The target is the large ribosomal subunit protein uL29 from Acidobacteriota, modelled with this sequence: MKKREEVDKLREMSDEEMREETGRLKESLFRLNFKLALGETDAVKTIRREKKTLARIQTMLNERRREQST

The starting binder is a nanobody (VHH) with this sequence: EVQLLESGGGEVQPGGSLRLSCAASGFTFSTSVMSWYRQAPGKQREWVSTITARGSTRYAESVKGRFTISRDNAKNTLYLQMSSLRAEDTAVYYCAKAEYLIQILGGGPPDYWGQGTLVTVKP

Modelled complex:
């Protein structure tokens, strides 16, 4: 999924849905990094993608907090 | 292995109700994003409803107010309560599992499908 397309679709999510997705991504990344430490290098591509998605969600949650305080 | 087994389909009169069930195994059901899809004869599969692990729900516009998605994490079971059924609701209904909500919002395919259960609303 392209960056712009994913960002647009993320905007349709509620704050609670974003927080839930964050938890799932963090758990998945924890498990994938453990696999990578054991030498399972096919996890690298998925780790990279999930890190990007997680970062986008965190940025959007921060933007929403700032917008709500203005 | 992921297994999704739908049940509860059948024939019903217009205006009637049915409750579909989906028994899930082979994955952690309580943390998964679960959905219902349907495919009418000669048509493409269409999304019907989604429920997140924490219970946030979304519905296709064509079924809002008539269908209710729910889940029982203790029984590893997904439900679709259908009411006010119409002839256009006639389809094979599929239970589906995804890892992330964003996957479904983007129109992407779910990770796994069930075999489907047929719902026929008689004219």
């Amino acid at each position: 999924m392209k960056k712009r397309e994913e960002v647009d679709k993320l905007r349709e999510m509620s704050d609670e849905e974003m927080r839930e997705e964050t938890g799932r991504l963090k758990e998945s990344l924890f498990r994938l990094n453990f696999k990578l430490a054991l030498g399972e290098t096919d996890a690298v591509k998925t780790i990279r993608r999930e890190k990007k998605t997680l970062a986008r969600i965190q940025t959007m949650l921060n933007e929403r907090r700032r917008e709500q305080s203005t | 292995e992921v297994q999704l087994l739908e049940s509860g389909g059948g024939e019903v009169q217009p205006g009637g109700s049915l409750r579909l069930s989906c028994a899930a195994s082979g994955f952690t059901f309580s943390t998964s994003v679960m959905s219902w899809y349907r495919q009418a004869p000669g048509k493409q599969r269409e999304w019907v409803s989604t429920i997140t692990a924490r219970g946030s729900t979304r519905y296709a516009e064509s079924v809002k107010g008539r269908f209710t998605i729910s889940r029982d994490n203790a029984k590893n079971t997904l439900y679709l309560q259908m009411s006010s059924l119409r002839a256009e609701d006639t389809a094979v209904y599929y239970c589906a599992k995804a890892e992330y909500l964003i996957q479904i919002l983007g129109g992407g395919p779910p990770d796994y499908w069930g075999q489907g259960t047929l719902v026929t609303v008689k004219p």

The site is largely helical and rich in glutamate. Target Glu16, Glu17 and Glu20 face the binder's CDR2 loop, and target Arg24 meets CDR1. CDR3 lies against target Lys9, Leu10, Met13, Leu25 and Glu50, among others, and its backbone hydrogen bonds to target Glu21. Residues are numbered sequentially along each chain, not by an antibody scheme.

All structures and binding outcomes here are computer predictions rather than measurements. Each variant is compared with the parent sequence, meaning the best design up to that point.

## Variant 1: S32E

S32E replaces a CDR1 serine that only grazes target Arg24. The variant is a far poorer predicted binder, and it cannot be placed reliably on the target. Although glutamate could in principle pair with arginine, this position may lack room for a longer, charged side chain.

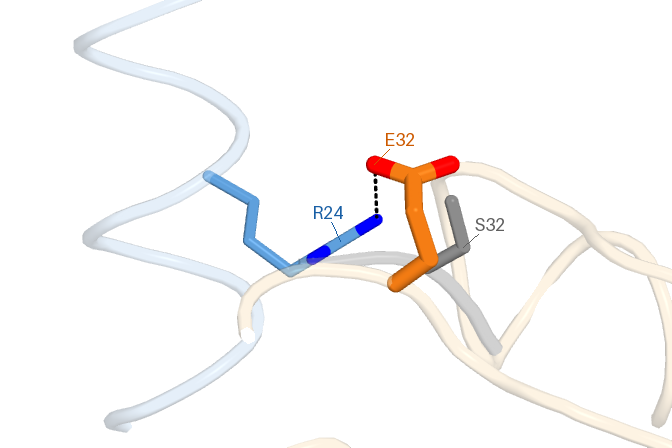
S32E beside target Arg24, with the old side chain in gray, the new one in orange and the target in blue. These views use one predicted model apiece and draw its polar contacts as dashes; the discussion ignores those that don't recur across predictions.

## Variant 2: Y100R

Binder Tyr100, in CDR3, rests against target Glu21, Arg24, Leu25 and Glu50 and hydrogen bonds to Glu50. Y100R gives a much poorer predicted binder, with no dependable binding geometry. Despite the nearby glutamates, arginine may be repelled by Arg24 and cover Leu25 poorly.

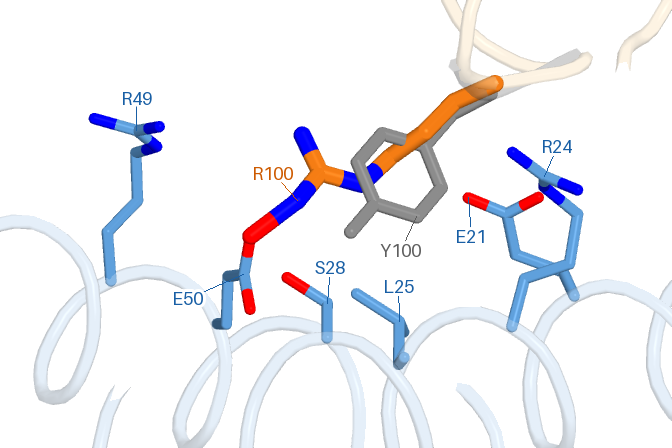
Y100R among target Glu21, Arg24, Leu25 and Glu50.

## Variant 3: L101Y

L101Y alters a CDR3 leucine that contacts target Met13 and Glu17 and bonds through its backbone to target Glu21. The result is a far poorer predicted binder whose placement is uncertain. A large ring with a polar tip probably fits badly beside Met13.

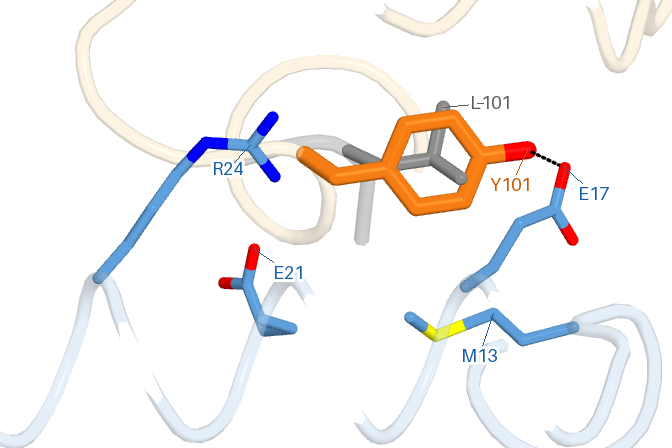
L101Y with target Met13, Glu17, Glu21 and Arg24.

## Variant 4: Y100L

Y100L removes the ring lying against target Glu21, Arg24 and Leu25, along with the hydroxyl bonded to target Glu50. This variant is a far better predicted binder and becomes the parent sequence.

Leucine keeps the same neighbours without the hydrogen bond. Elsewhere, binder Val33 gains contact with target Arg24, and binder Glu99 trades its salt bridge to Arg24 for contact with target Ser28. Binder Ala53 loses its backbone bond to target Glu20, and binder Ile102 leaves target Met13. Nonpolar fit against Leu25 and the aliphatic stems of the charged residues appears to matter more than bonding to Glu50.

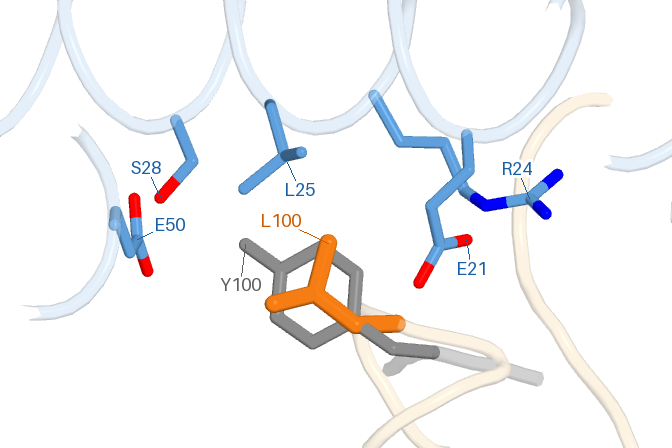
Y100L among target Glu21, Arg24, Leu25, Ser28 and Glu50.

## Variant 5: V33T, S56T, R58K

V33T changes a CDR1 contact with target Arg24, while S56T and R58K change CDR2 residues that hold target Glu17 by a hydrogen bond and a salt bridge, respectively. Together they make a much poorer predicted binder, with no well-defined complex. Each substitution is conservative, which suggests a need for precise geometry, but none can be blamed individually.

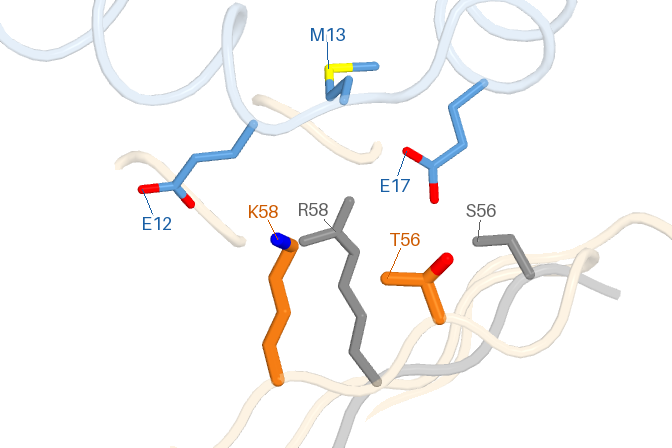
R58K and S56T near target Glu12, Met13 and Glu17.

## Variant 6: S56R, E99W, I102Y

This variant combines S56R, E99W and I102Y. In the parent sequence, Ser56 bonds to target Glu17, Glu99 meets target Arg24 and Ser28, and Ile102 lies against target Glu6, Lys9 and Leu10 with a backbone bond to Glu21. The combination is a far poorer predicted binder and finds no reliable position. All three side chains grow, so crowding is plausible.

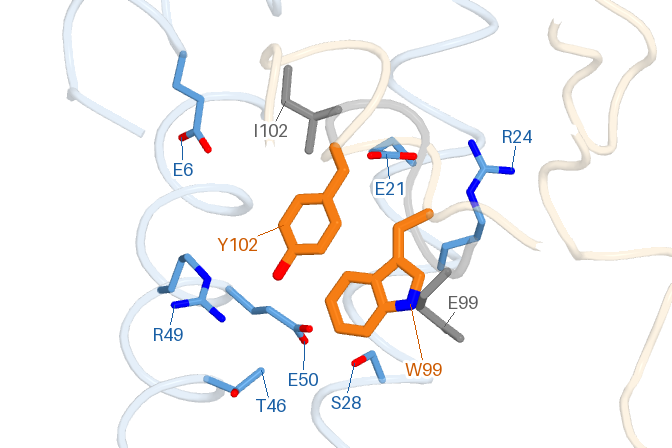
I102Y and E99W, laid onto the parent's pose, near target Glu6, Glu21, Arg24, Ser28 and Glu50.

## Variant 7: A53R

Binder Ala53, in CDR2, makes only glancing contact with target Glu20 and Arg24. With A53R, the design is a much poorer predicted binder. Arginine does lie against Glu20, but binder Thr52 and the Arg54 backbone lose their hydrogen bonds to that residue, and binder Val33 parts from Arg24. The added bulk may displace the loop.

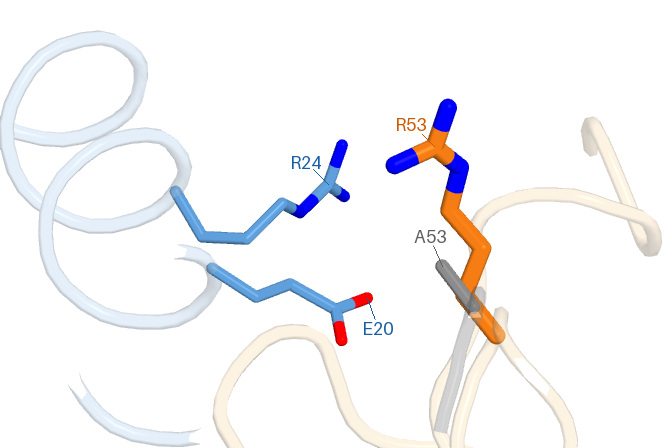
A53R beside target Glu20 and Arg24.

## Variant 8: R54I, L100F, G106Y

R54I replaces a CDR2 arginine that forms a salt bridge with target Glu16 and a backbone bond with Glu20. In CDR3, L100F alters the leucine beside target Leu25, and G106Y replaces a glycine that scarcely reaches target Met1. The variant is a better predicted binder, and all three substitutions are carried forward.

Ile54 lies along target Glu16, Glu17 and Glu20, and Phe100 keeps the leucine's partners. Tyr106 covers target Met1, Glu6 and Lys9 and hydrogen bonds to Glu6. Binder Ala53 settles against Glu20, while binder Val33, Thr52 and Glu99 lose their respective contacts with target Arg24, Glu20 and Ser28. The surface added by Tyr106 may help, but its contribution is not isolated.

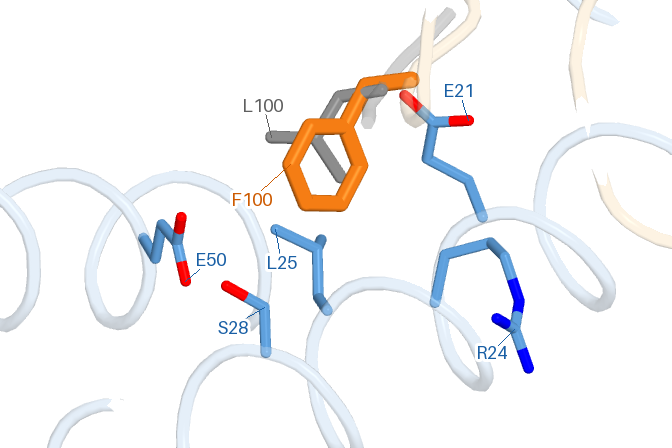
L100F among target Glu21, Arg24, Leu25, Ser28 and Glu50.

## Variant 9: I54S

I54S puts a small polar residue where isoleucine spans target Glu16, Glu17 and Glu20. The variant is about as good a predicted binder as the parent sequence, which is retained. Serine hydrogen bonds to Glu16 and Glu20, perhaps offsetting the lost nonpolar contact. The position seems to accept either chemistry.

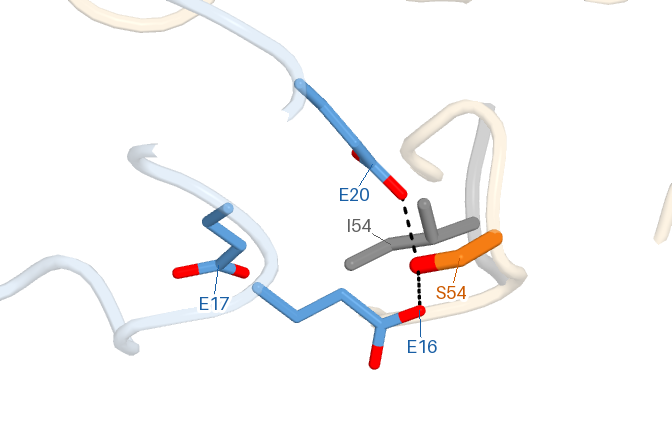
I54S with target Glu16, Glu17 and Glu20.

## Variant 10: I54W, S56Y, L101N

I54W and S56Y put aromatic rings at two CDR2 positions touching target Glu17, and L101N makes the residue against target Met13 polar. A far poorer predicted binder results, without a trustworthy bound structure. Crowding in CDR2, loss of the leucine's hydrophobic contact, or both could be responsible.

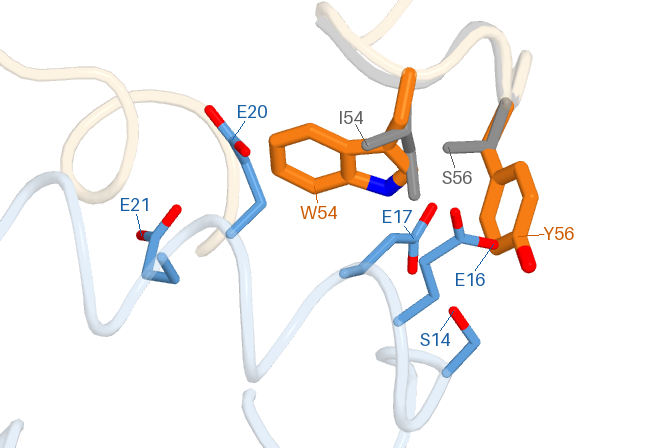
I54W and S56Y, laid onto the parent's pose, near target Glu16, Glu17, Glu20 and Glu21.

## Variant 11: L101K

L101K introduces a positive charge where leucine touches target Met13 and Glu17. This is a much poorer predicted binder, and its orientation is unresolved. The acidic surroundings apparently do not compensate for placing a charged, unbranched side chain next to methionine.

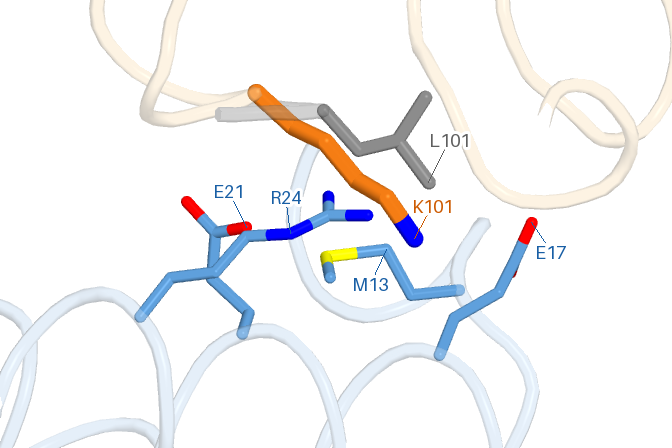
L101K with target Met13, Glu17, Glu21 and Arg24.

## Variant 12: L101R, I102H, L105W

L101R, I102H and L105W replace aliphatic CDR3 residues that together cover target Lys9, Leu10, Met13 and Glu17. The variant is a far poorer predicted binder, and no convincing complex forms. Added charge, polarity and bulk probably disrupt this hydrophobic cluster, though their effects cannot be separated.

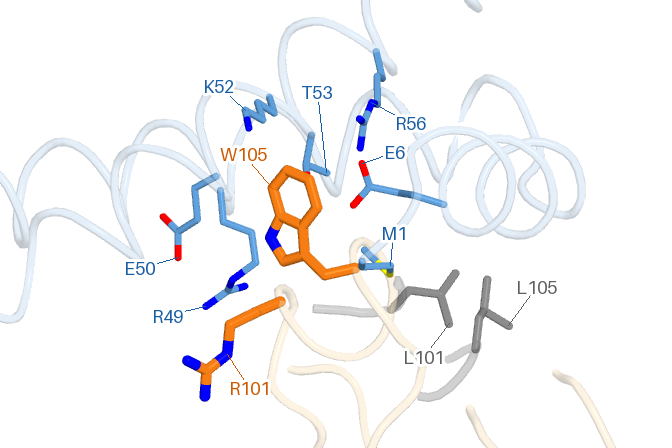
L105W and L101R, laid onto the parent's pose, with target Met1, Glu6, Glu50, Thr53 and Arg56.

## Variant 13: L101F

L101F exchanges the leucine against target Met13 and Glu17 for a nonpolar ring. The design is a poorer predicted binder. Phenylalanine preserves both contacts and the backbone bond to target Glu21, while binder Phe100 gains target Ser28 and binder Ala53 loses target Glu20. The setback is milder than with lysine, suggesting that hydrophobicity matters here and that leucine's shape fits better than a ring.

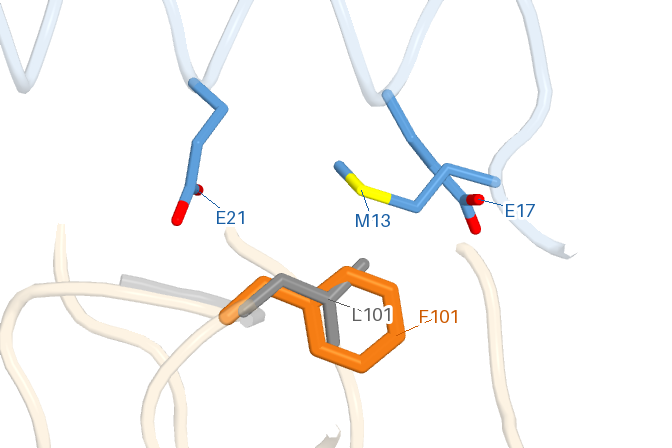
L101F with target Met13, Glu17 and Glu21.

## Variant 14: F100H

Binder Phe100 sits among target Glu21, Arg24, Leu25 and Glu50, and F100H makes its ring smaller and polar. The outcome is a poorer predicted binder. Histidine keeps Leu25 and hydrogen bonds to Glu50 but withdraws from Glu21 and Arg24, and new contacts in CDR1 and CDR2 do not make up the difference. As with tyrosine, bonding to Glu50 seems less valuable than nonpolar fit.

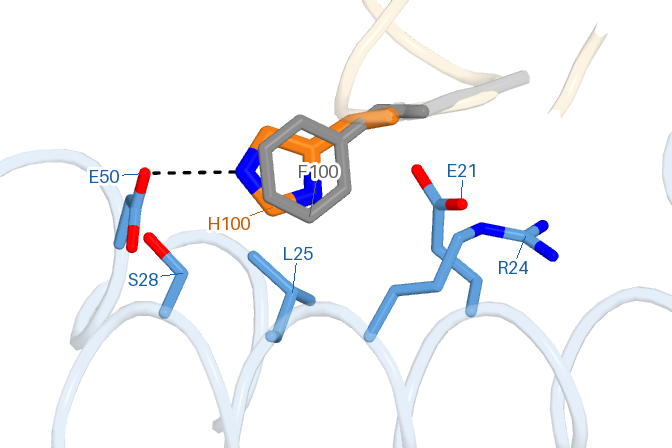
F100H among target Glu21, Arg24, Leu25, Ser28 and Glu50.

## Variant 15: I54R, L101P, L105D

I54R restores arginine beside target Glu16, while L101P and L105D replace the leucines touching target Met13. This set yields a much poorer predicted binder that cannot be positioned with confidence. Proline lacks the amide hydrogen needed for the backbone bond to target Glu21, and aspartate brings charge to a nonpolar contact. Either could contribute.

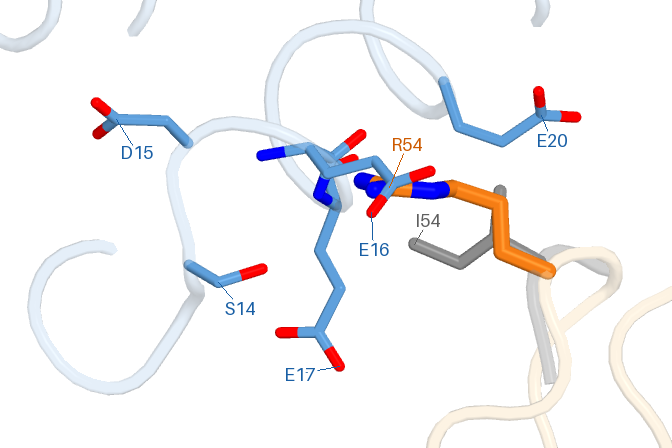
I54R, laid onto the parent's pose, near target Asp15, Glu16, Glu17 and Glu20.

## Variant 16: L105W

L105W, now alone, enlarges the CDR3 residue resting on target Lys9 and Met13. It produces a far poorer predicted binder. Tryptophan keeps Met13 but loses Lys9, while binder Thr52 and Ala53 gain hydrogen bonds to target Glu20 and binder Val33 meets target Arg24. The ring may be too large, but the contacts do not explain so steep a decline.

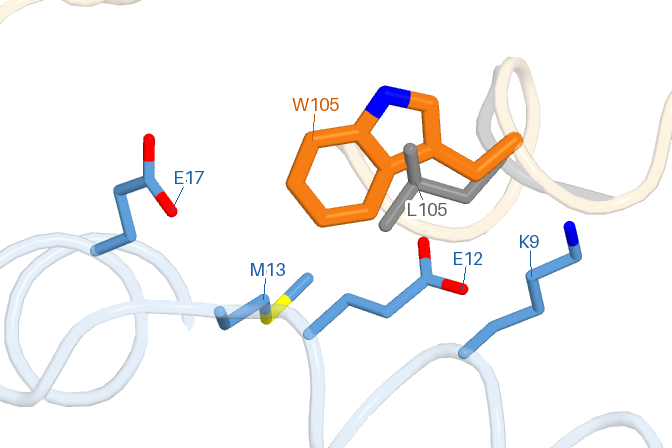
L105W with target Lys9, Glu12, Met13 and Glu17.

## Variant 17: F100M

F100M substitutes a flexible chain for the ring contacting target Glu21, Arg24, Leu25 and Glu50. Relative to the parent sequence, it is a poorer predicted binder. Methionine retains the other partners but no longer reaches Glu50. Hydrophobicity alone appears insufficient, and a broader side chain may fill the space better.

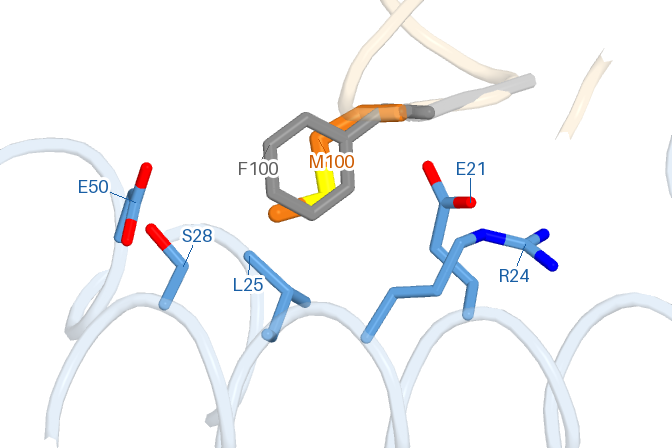
F100M among target Glu21, Arg24, Leu25, Ser28 and Glu50.

## Variant 18: I54R, R58K, I102L

I54R changes the residue along target Glu16, Glu17 and Glu20, and R58K changes the one linking Glu17 to the backbone of target Glu12. I102L moves the branch point of the side chain against target Lys9 and Leu10. The variant is a much poorer predicted binder, with no settled arrangement on the target. It shares R58K with variant 5, which hints that the guanidinium group matters, but that substitution is not tested alone.

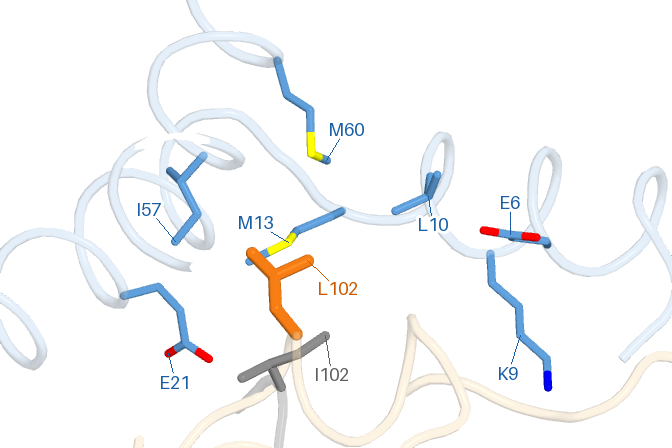
I102L with target Glu6, Lys9, Leu10, Met13 and Glu21.

## Variant 19: I102V

I102V trims one carbon from the residue that touches target Lys9 and Leu10 and bonds through its backbone to target Glu21. This variant is a better predicted binder and replaces the parent sequence. Valine keeps Leu10 and the backbone bond, gives up Lys9, and nestles against target Glu21 and Thr53. Binder Tyr106 also reaches Leu10. A shorter side chain that remains beta-branched may let the loop seat more closely.

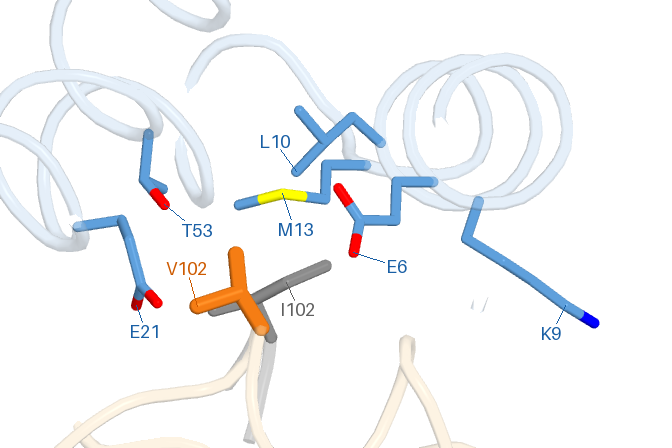
I102V with target Lys9, Leu10, Met13, Glu21 and Thr53.

## Final design and interface preferences

Variant 19 is the best design overall and a far better predicted binder than the start. It carries R54I, Y100F, I102V and G106Y, giving this sequence: EVQLLESGGGEVQPGGSLRLSCAASGFTFSTSVMSWYRQAPGKQREWVSTITAIGSTRYAESVKGRFTISRDNAKNTLYLQMSSLRAEDTAVYYCAKAEFLVQILYGGPPDYWGQGTLVTVKP

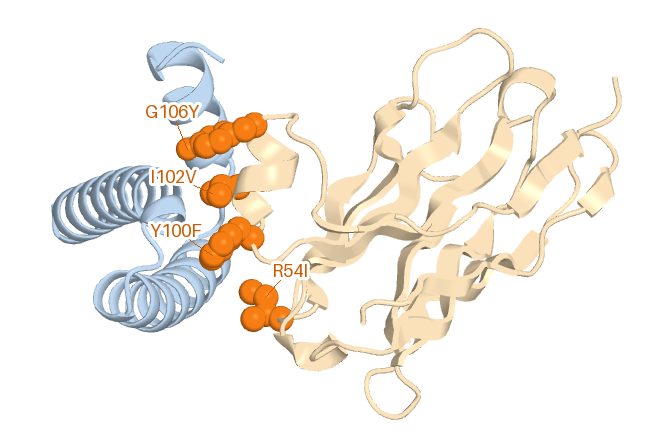
The final complex, with the target in pale blue, the binder in pale orange and side chains that differ from the start as orange spheres.

Although the site is highly charged, the predictions favor a closely fitted, mostly nonpolar CDR3 whose backbone bonds to target Glu21 at binder positions 101 and 102. Position 100 is best served by phenylalanine or leucine beside target Leu25, and position 102 by valine against target Leu10 and Thr53. Leucine is preferred at 101 and 105, over target Met13. Tyrosine at 106 extends the interface to the target's N-terminus, although its separate benefit is unknown.

In CDR2, the predictions support keeping Ser56 and Arg58 as polar partners for target Glu17, on evidence from combined substitutions only, while position 54 accepts isoleucine or serine. They disfavor long charged residues at binder positions 32 and 53, positive charge at 100 or 101, polar rings at 100, and aromatic bulk at 101 or 105. For predicted binding to this target, a new charge or hydrogen bond is generally not worth the loss of a good nonpolar fit.